# Minibinder substitutions against a Caenorhabditis brenneri BTB domain protein

The target is a BTB domain-containing protein from the nematode Caenorhabditis brenneri. The site lay near the C-terminal end of the sequence shown, where helices and loops offered a largely hydrophobic surface bordered by charged residues. The binder was a 67-residue, three-helix miniprotein. All structures and binding effects here were predicted by computation, and none was measured.

Target sequence: MFDFIERDGRSFFGHKQIVKLQSKMISDKDWIRVPKSITVEELCVFLQVTHGVRLQLTAKELKRTIEIASRFGFINTVRYCEQQLIKKDEQSKLKLTRKIKLAVKFKLERYLNHLIKQIKSPERLMRILKRLKIEKLSSESMKTFVGKYLELIDI

Starting binder: QERRRRAKQLLEFAKYLYYYPPPKSPREKKFYYDFFRLAKNYYYLFFNGGGSEDDIERLRRRLRRLR

The predicted pose of the binder on its target:
Amino acid sequence: MFDFIERDGRSFFGHKQIVKLQSKMISDKDWIRVPKSITVEELCVFLQVTHGVRLQLTAKELKRTIEIASRFGFINTVRYCEQQLIKKDEQSKLKLTRKIKLAVKFKLERYLNHLIKQIKSPERLMRILKRLKIEKLSSESMKTFVGKYLELIDI
Amino acid sequence: QERRRRAKQLLEFAKYLYYYPPPKSPREKKFYYDFFRLAKNYYYLFFNGGGSEDDIERLRRRLRRLR
């Protein structure tokens, strides 16, 4: 049994084998203290997704679950949520720049590749890049932007 | 023609990426430098008499390798 100790001292439980196989950051412990910024509701959603419960999650809940999963190093949970973001993107009301910021921040490469297809001009791509912190972008993300820019100017 | 304007846009983009701080790793510096150099050479083909269509296509192929 693996303990997630929430901000009020209560323990929420995960399966030790699932937790230790999915997180590179947790392999030497049987517990972790959950940051106070994570609510009990958010933790429960995260634990259910990590253990394979198929919830109907909004884009906001998927974003929050990605944040939590990234903090605890649950790469497979991040990738599952990424797939759901791509699947539900047509229903999302979020602006493209905000979606790209999320993809860049959490290194969601498949989501980023999906989103850049919606950029129709080199001027828009440049405006988006100026709103990002490009010094923090991965080499793969920057190569993705370079390739898209070349496509948009007909190279 | 529109190609010169697009080449200038490309050069400004490559220049922005190359000079934007902070310092980059040696591998990243090489990528951005190569991109900047190719973009500059491509733009130059449309300036002061220009290059042949063969020269233009050769540089376009080199730029496409970055896609």

Every substitution was in the binder. Each mutant was built from and compared with the working design, the best sequence up to that point.

## L10Q and L63F

L10Q with L63F was predicted to be strongly deleterious. Binder Leu10, in helix 1, had packed against target Tyr149, Leu150 and Ile153, and Leu63, in helix 3, against target Leu150 and Ile155. The mutant had no reliable pose. A polar amide and a bulky ring may each have disturbed this shared hydrophobic patch.

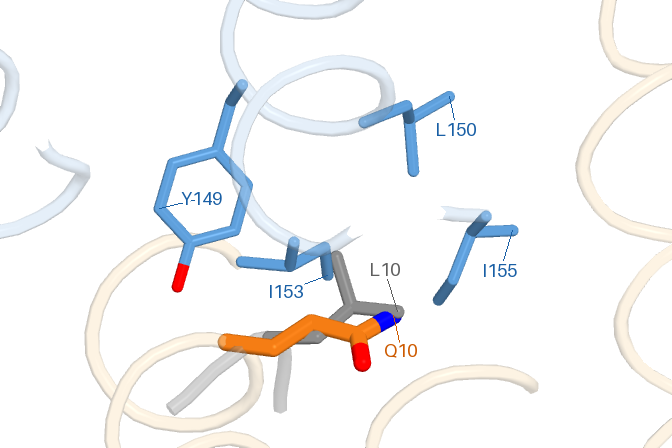
L10Q near target Tyr149, Leu150, Ile153 and Ile155, with the old side chain gray, the new one orange and target residues blue. Dashes in these pictures mark polar contacts in a single prediction; the description keeps to bonds found in a majority of the models.

## L10R and R67N

This pair ranked far worse, and its placement was uncertain. L10R introduced a charge where leucine had met nonpolar side chains. R67N shortened the binder's last residue, which had lain against target Gly147, Leu150 and Glu151 and hydrogen-bonded to the Ile155 backbone. Either could have been responsible.

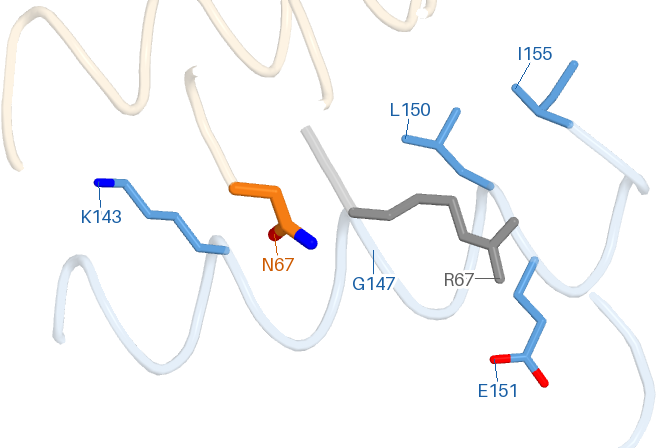
R67N near target Gly147, Leu150, Glu151 and Ile155, with the mutant laid onto the earlier pose.

## R6F and L17P

The predicted effect of R6F with L17P was strongly negative. In helix 1, binder Arg6 had contacted target Ile153, and Leu17 target Met142. No dependable complex emerged. Proline lacks the backbone NH needed for helical hydrogen bonding, making L17P a plausible but unproven cause.

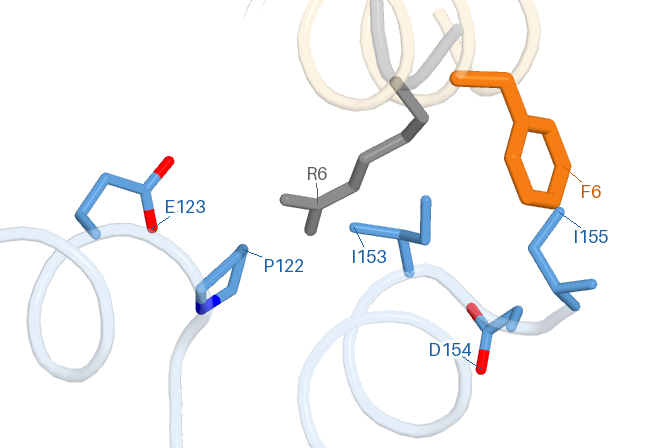
R6F near target Ile153, Asp154 and Ile155, with the mutant laid onto the earlier pose.

## E28L and R67L

E28L with R67L ranked better and became the working design. In helix 2, binder Glu28 had hydrogen-bonded to target Ser139, whereas Leu28 packed against Ser139 and Met142. Leu67 gave up the arginine's contacts with target Leu150, Glu151 and Ile155 and settled against Lys143, Val146 and Gly147.

Elsewhere, binder Arg6 gained a salt bridge to target Asp154, Leu10 reached target Ile155, and Gln9 lost its hydrogen bonds. Added nonpolar packing may explain the gain, although neither leucine was tested alone.

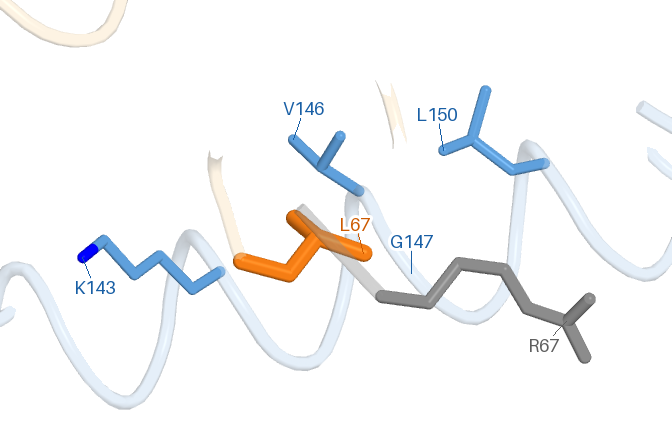
R67L near target Lys143, Val146 and Gly147, with the old binder laid onto the new pose.

## R6L and Q9V

Together, R6L and Q9V were predicted to be highly damaging. Binder Leu6 packed against target Ile153 but could not keep the Asp154 salt bridge, while position 9 moved from target Ile153 to Tyr149. The lost charge pair and valine's low helix propensity were both possible causes.

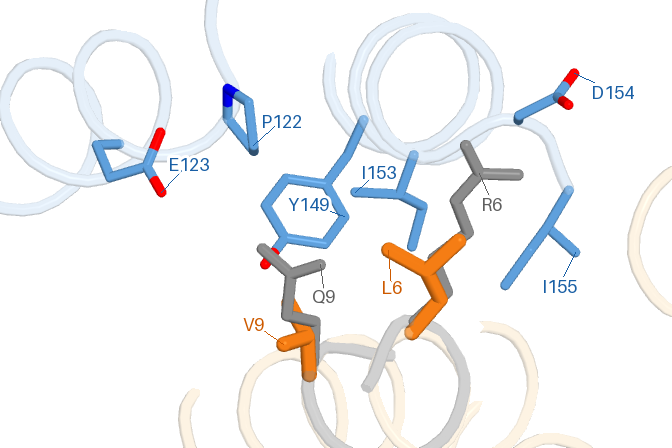
R6L and Q9V near target Tyr149, Ile153 and Asp154.

## L28S and L66I

L28S with L66I was predicted to be neutral and was not kept. Binder Ser28 lost the leucine's packing against target Ser139 and Met142, and Ile66 only grazed target Lys143, with which Leu66 had formed a backbone hydrogen bond. New helix 1 contacts with target Ile134 and Leu150 may have compensated. Leu28 thus appeared dispensable here.

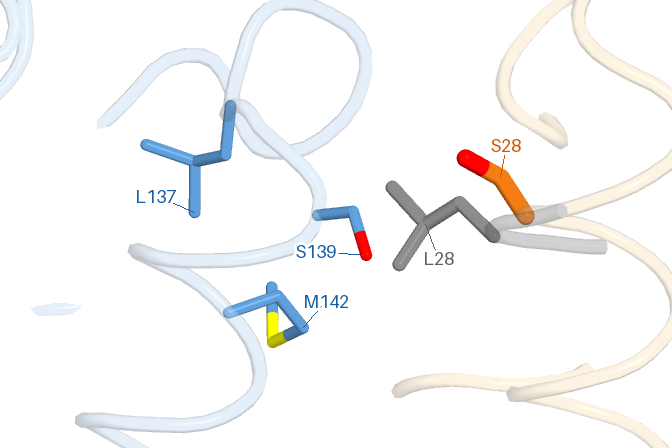
L28S near target Leu137, Ser139 and Met142.

## L10Y and P23Q

This mutant ranked worse. Binder Tyr10 contacted target Leu150 and Ile155, where leucine had contacted Ile153 and Ile155. In the loop after helix 1, Pro23 had skimmed target Glu135, while Gln23 packed against Lys136 and Leu137 and hydrogen-bonded to the Leu137 backbone. However, binder Tyr20 left target Ile134 and Glu135, and Arg64 lost its hydrogen bond to target Ile155. These losses may have outweighed the gains.

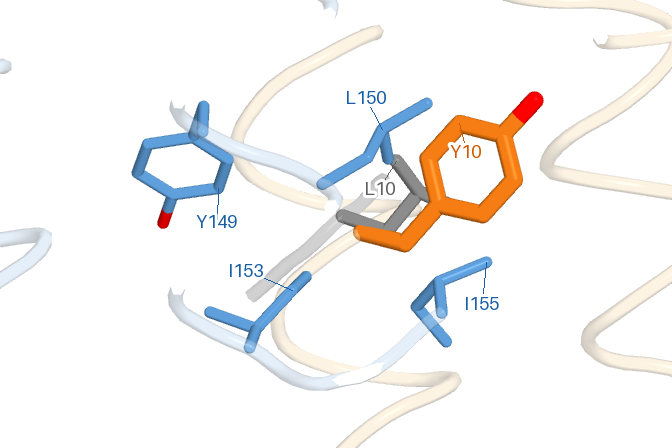
L10Y near target Leu150, Ile153 and Ile155.

## F13I and Y16D

A large negative effect was predicted for F13I with Y16D. In helix 1, binder Phe13 had sat among target Met126, Leu129, Val146 and Tyr149, with Tyr16 against target Met126 and Lys130. The mutant could not be placed reliably. Removing both rings and adding a carboxylate probably left this hydrophobic surface poorly covered.

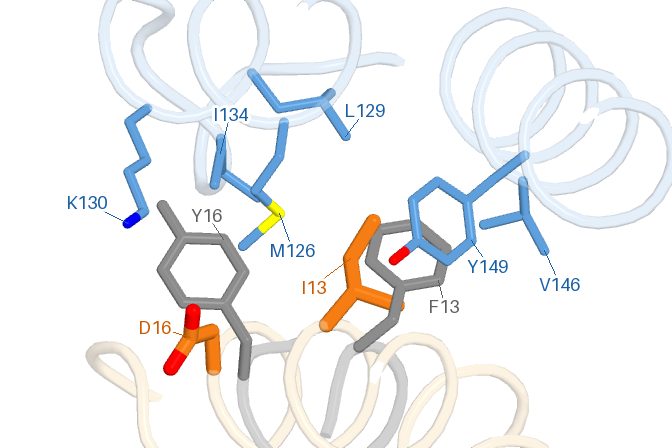
F13I and Y16D near target Met126, Leu129, Lys130, Val146 and Tyr149.

## R60L and L63S

R60L with L63S ranked much worse, without a trustworthy pose. In helix 3, binder Arg60 had packed against target Ile155, while Leu63 had only brushed Leu150 and Ile155. Such light contacts did not readily explain the drop, though serine may have weakened the binder's own helical packing.

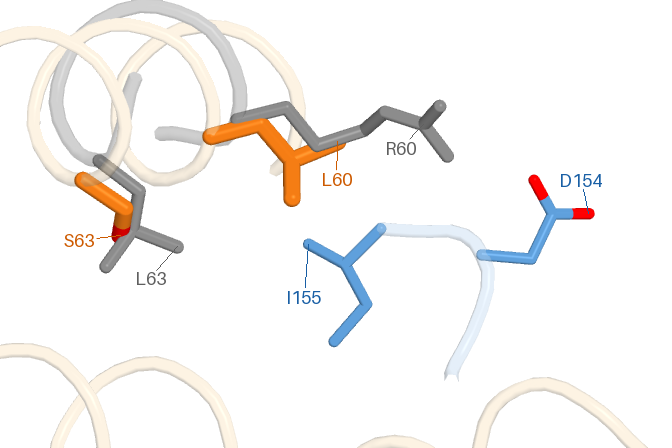
R60L and L63S near target Asp154 and Ile155.

## L10E and Y42F

These substitutions were predicted to be severely deleterious, and the pose was uncertain. Binder Leu10 had contacted target Ile153 and Ile155, and Tyr42, in helix 2, also Ile155. Y42F removed only a hydroxyl, so a carboxylate between two isoleucines seemed the likelier problem.

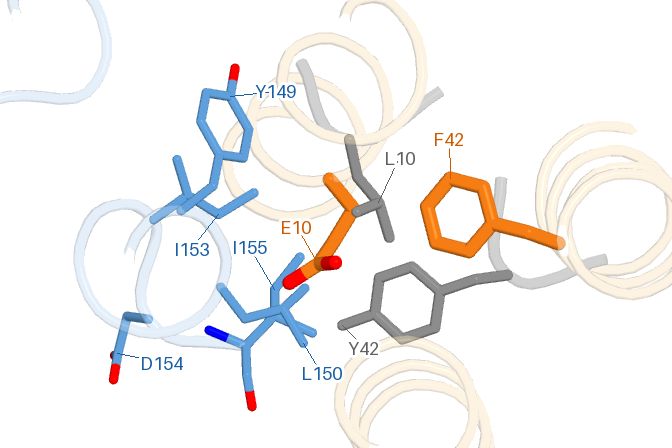
L10E and Y42F near target Ile153 and Ile155, with the mutant laid onto the earlier pose.

## R27A and R60L

R27A with R60L was predicted to be tolerated but was not adopted. Binder Arg27, in helix 2, had been marginally in contact with target Ser139 and Glu140, and alanine still grazed Ser139. Leu60 touched target Ile155 more lightly than arginine had. Tolerance of R60L here pointed toward L63S as the cause of the earlier drop.

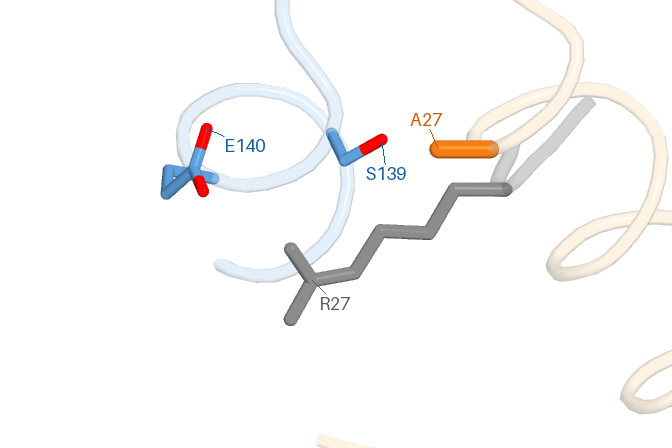
R27A near target Ser139 and Glu140.

## F13W and L63I

The combination ranked far worse. Binder Trp13 kept the phenylalanine's partners and added target Met142, while Ile63 packed more fully against target Leu150 than leucine had. The richer contacts did not explain the result, although the larger indole may have fitted awkwardly.

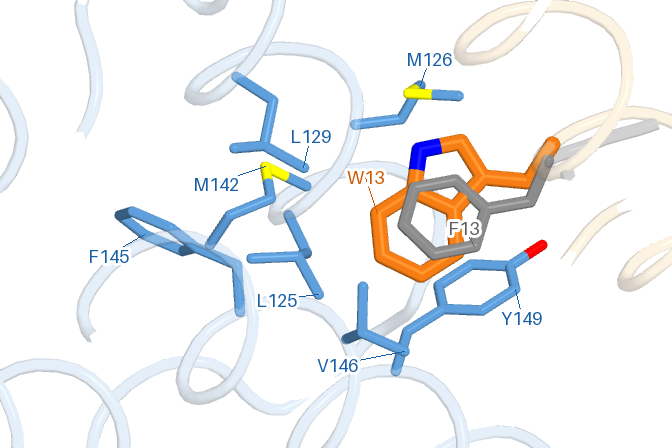
F13W near target Met126, Leu129, Met142, Val146 and Tyr149.

## F13L and Y20H

The predicted effect of F13L with Y20H was negligible, so the working design stayed. Binder Leu13 retained target Met126 and Tyr149 but lost Leu129 and Val146. His20 kept the tyrosine's packing against target Ile134 and replaced packing against Glu135 with a hydrogen bond. A ring at position 13 was apparently not essential in this pairing.

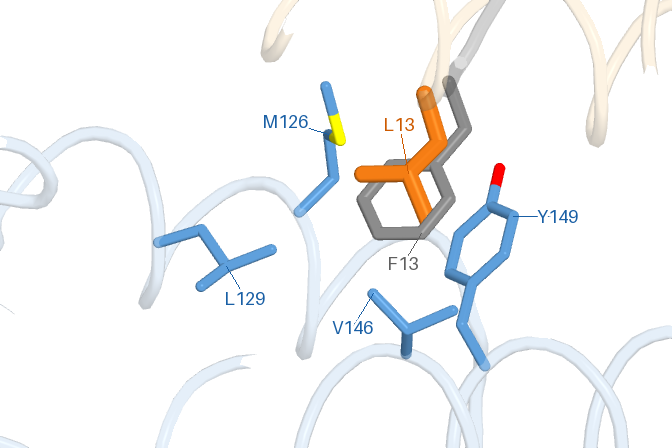
F13L near target Met126, Leu129, Val146 and Tyr149.

## P21S and Y32L

P21S with Y32L was predicted to be beneficial and became the working design. In the loop, binder Ser21 packed against target Glu135, which proline had only grazed. In helix 2, Leu32 contacted target Met142, as tyrosine had.

Binder Lys24 gained a backbone-to-backbone hydrogen bond with target Glu135, and Leu10 reached target Leu150, though some contacts, including Leu28 with target Ser139, disappeared. A more flexible loop or a smaller side chain beside Met142 may have improved the seating; the two were not separated.

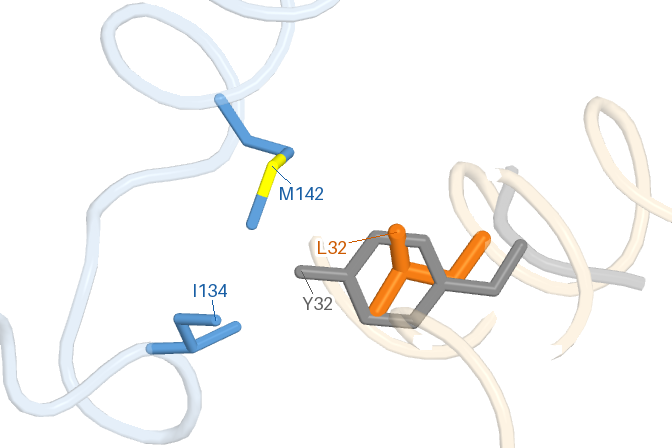
Y32L near target Ile134 and Met142.

## Q9M and L63I

This pair ranked about the same and was not carried forward. Binder Met9 kept contact with target Ile153 and traded the glutamine's hydrogen bond to Tyr149 for packing against Pro122. Ile63 again settled against target Leu150. Its tolerance here, albeit in a different background, cast suspicion on F13W in the earlier pair.

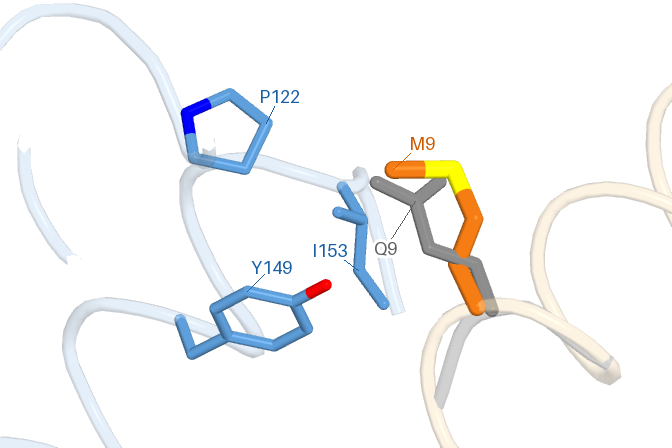
Q9M near target Pro122, Tyr149 and Ile153.

## F13Y and Y20S

F13Y with Y20S was predicted to be damaging. Binder Tyr13 kept the phenylalanine's contacts and added a hydrogen bond to the target Phe145 backbone, while Ser20 lost most of the tyrosine's contact with target Ile134. The cost may have come from burying a hydroxyl, uncovering Ile134, or both.

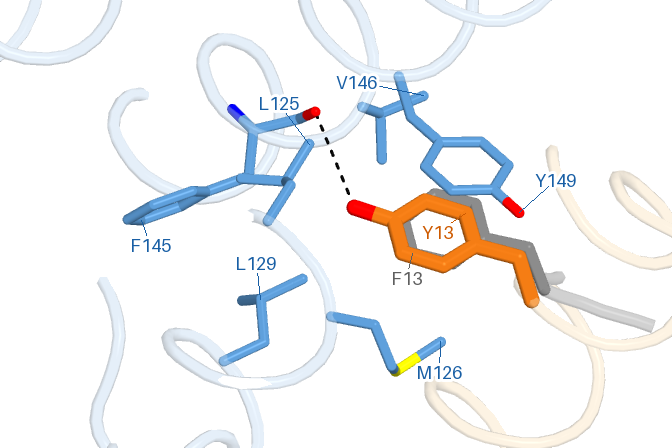
F13Y near target Met126, Leu129, Phe145, Val146 and Tyr149.

## Y16W and S25P

These substitutions were predicted to be neutral and were not retained. Binder Trp16 added target Leu129 and Lys130 to the tyrosine's partners, Met126 and Ile134. Pro25 brushed target Glu135, whereas serine had made no consistent contact. Binder Ser21 left Glu135 and Lys24 lost its backbone hydrogen bond, possibly cancelling the extra packing.

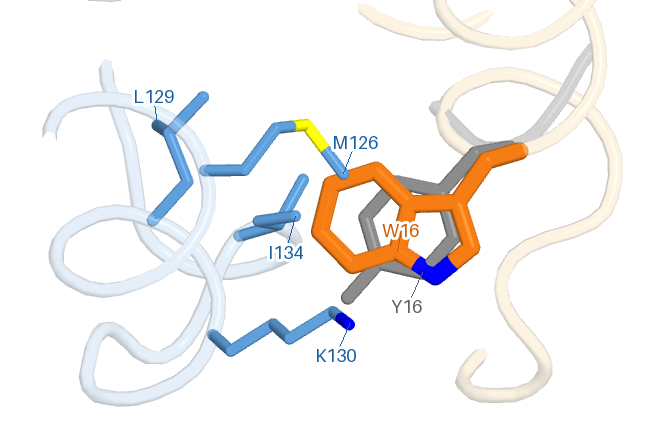
Y16W near target Met126, Leu129, Lys130 and Ile134.

## L10R and L66F

L10R with L66F ranked far worse. Binder Arg10 kept target Ile153 but lost Leu150 and Ile155. Phe66 packed against target Lys143, which leucine had only skimmed, and formed a backbone hydrogen bond with it. The pose shifted, breaking the salt bridge from binder Arg6 and separating Phe13 from target Val146. This again suggested that charge suited position 10 poorly.

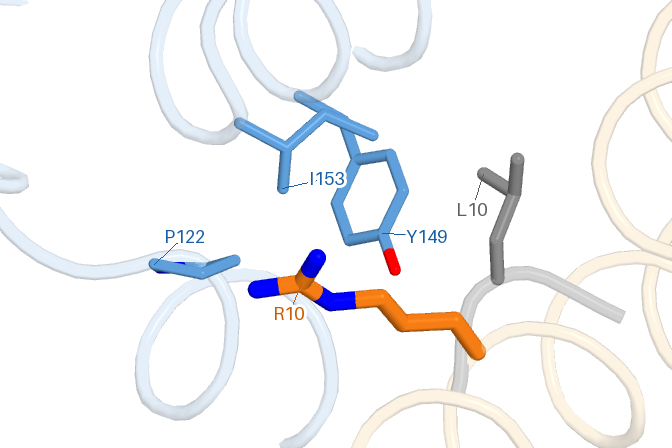
L10R near target Pro122, Tyr149 and Ile153, with the old binder laid onto the new pose.

## F35Y and L67R

The predicted effect of F35Y with L67R was negative. In helix 2, binder Tyr35 added target Leu150 to the existing Val146 contact. The restored Arg67 kept target Gly147 but lost Lys143 and Val146, and binder Arg27 came close to the like-charged Lys143. This fitted a preference for leucine at position 67, though the new hydroxyl could also have contributed.

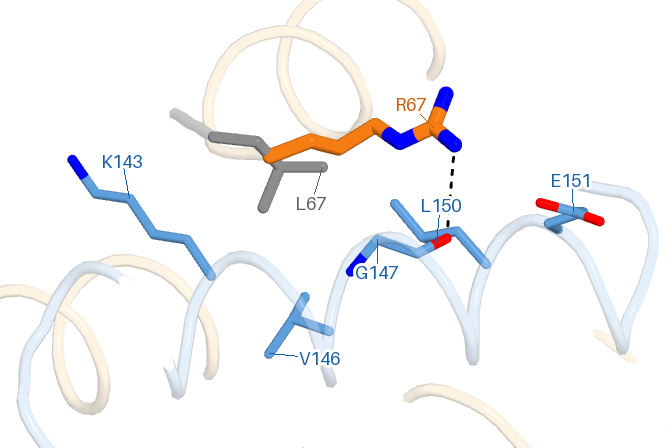
L67R near target Lys143, Val146 and Gly147.

## Final design

The best design carried P21S, E28L, Y32L and R67L. It ranked far better than the start, and its interface was predicted with confidence.

Final binder: QERRRRAKQLLEFAKYLYYYSPPKSPRLKKFLYDFFRLAKNYYYLFFNGGGSEDDIERLRRRLRRLL

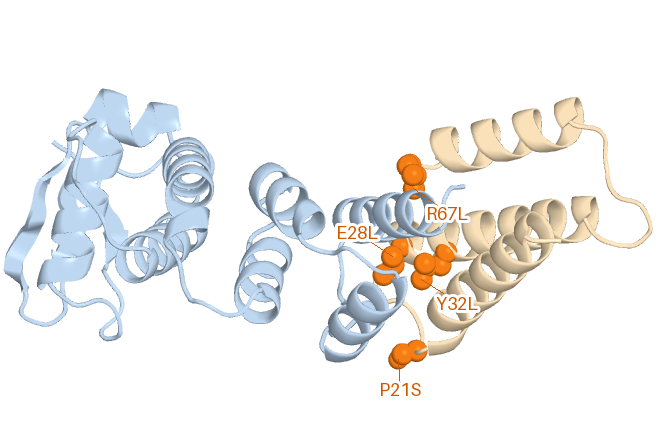
The final complex, with the target pale blue, the binder pale orange and side chains that differ from the start as orange spheres.

## What the target wanted from a binder

The predictions favored a hydrophobic face anchored by helix 1. Binder Leu10 covered target Leu150, Ile153 and Ile155, and every mutant replacing it with a polar, charged or aromatic residue ranked worse. Position 13, facing target Met126, Leu129, Val146 and Tyr149, suited phenylalanine and tolerated leucine. Rings at binder positions 16 and 20 covered target Ile134. Binder Leu17, Leu28, Phe31 and Leu32 surrounded target Met142, while Phe35 and Leu67 met target Val146.

At the edges, the favored design paired binder Arg6 with target Asp154 and hydrogen-bonded the Lys24 backbone to target Glu135, with serine at nearby position 21. Binder positions 9, 27, 28 and 60 accepted some change.

Because substitutions came in pairs, the cautions were inferences. The predictions argued against charge at position 10, proline within helix 1, isoleucine, tryptophan or tyrosine at 13, and small polar residues at 16, 20 or 63. Additional contacts alone did not reliably improve predicted binding.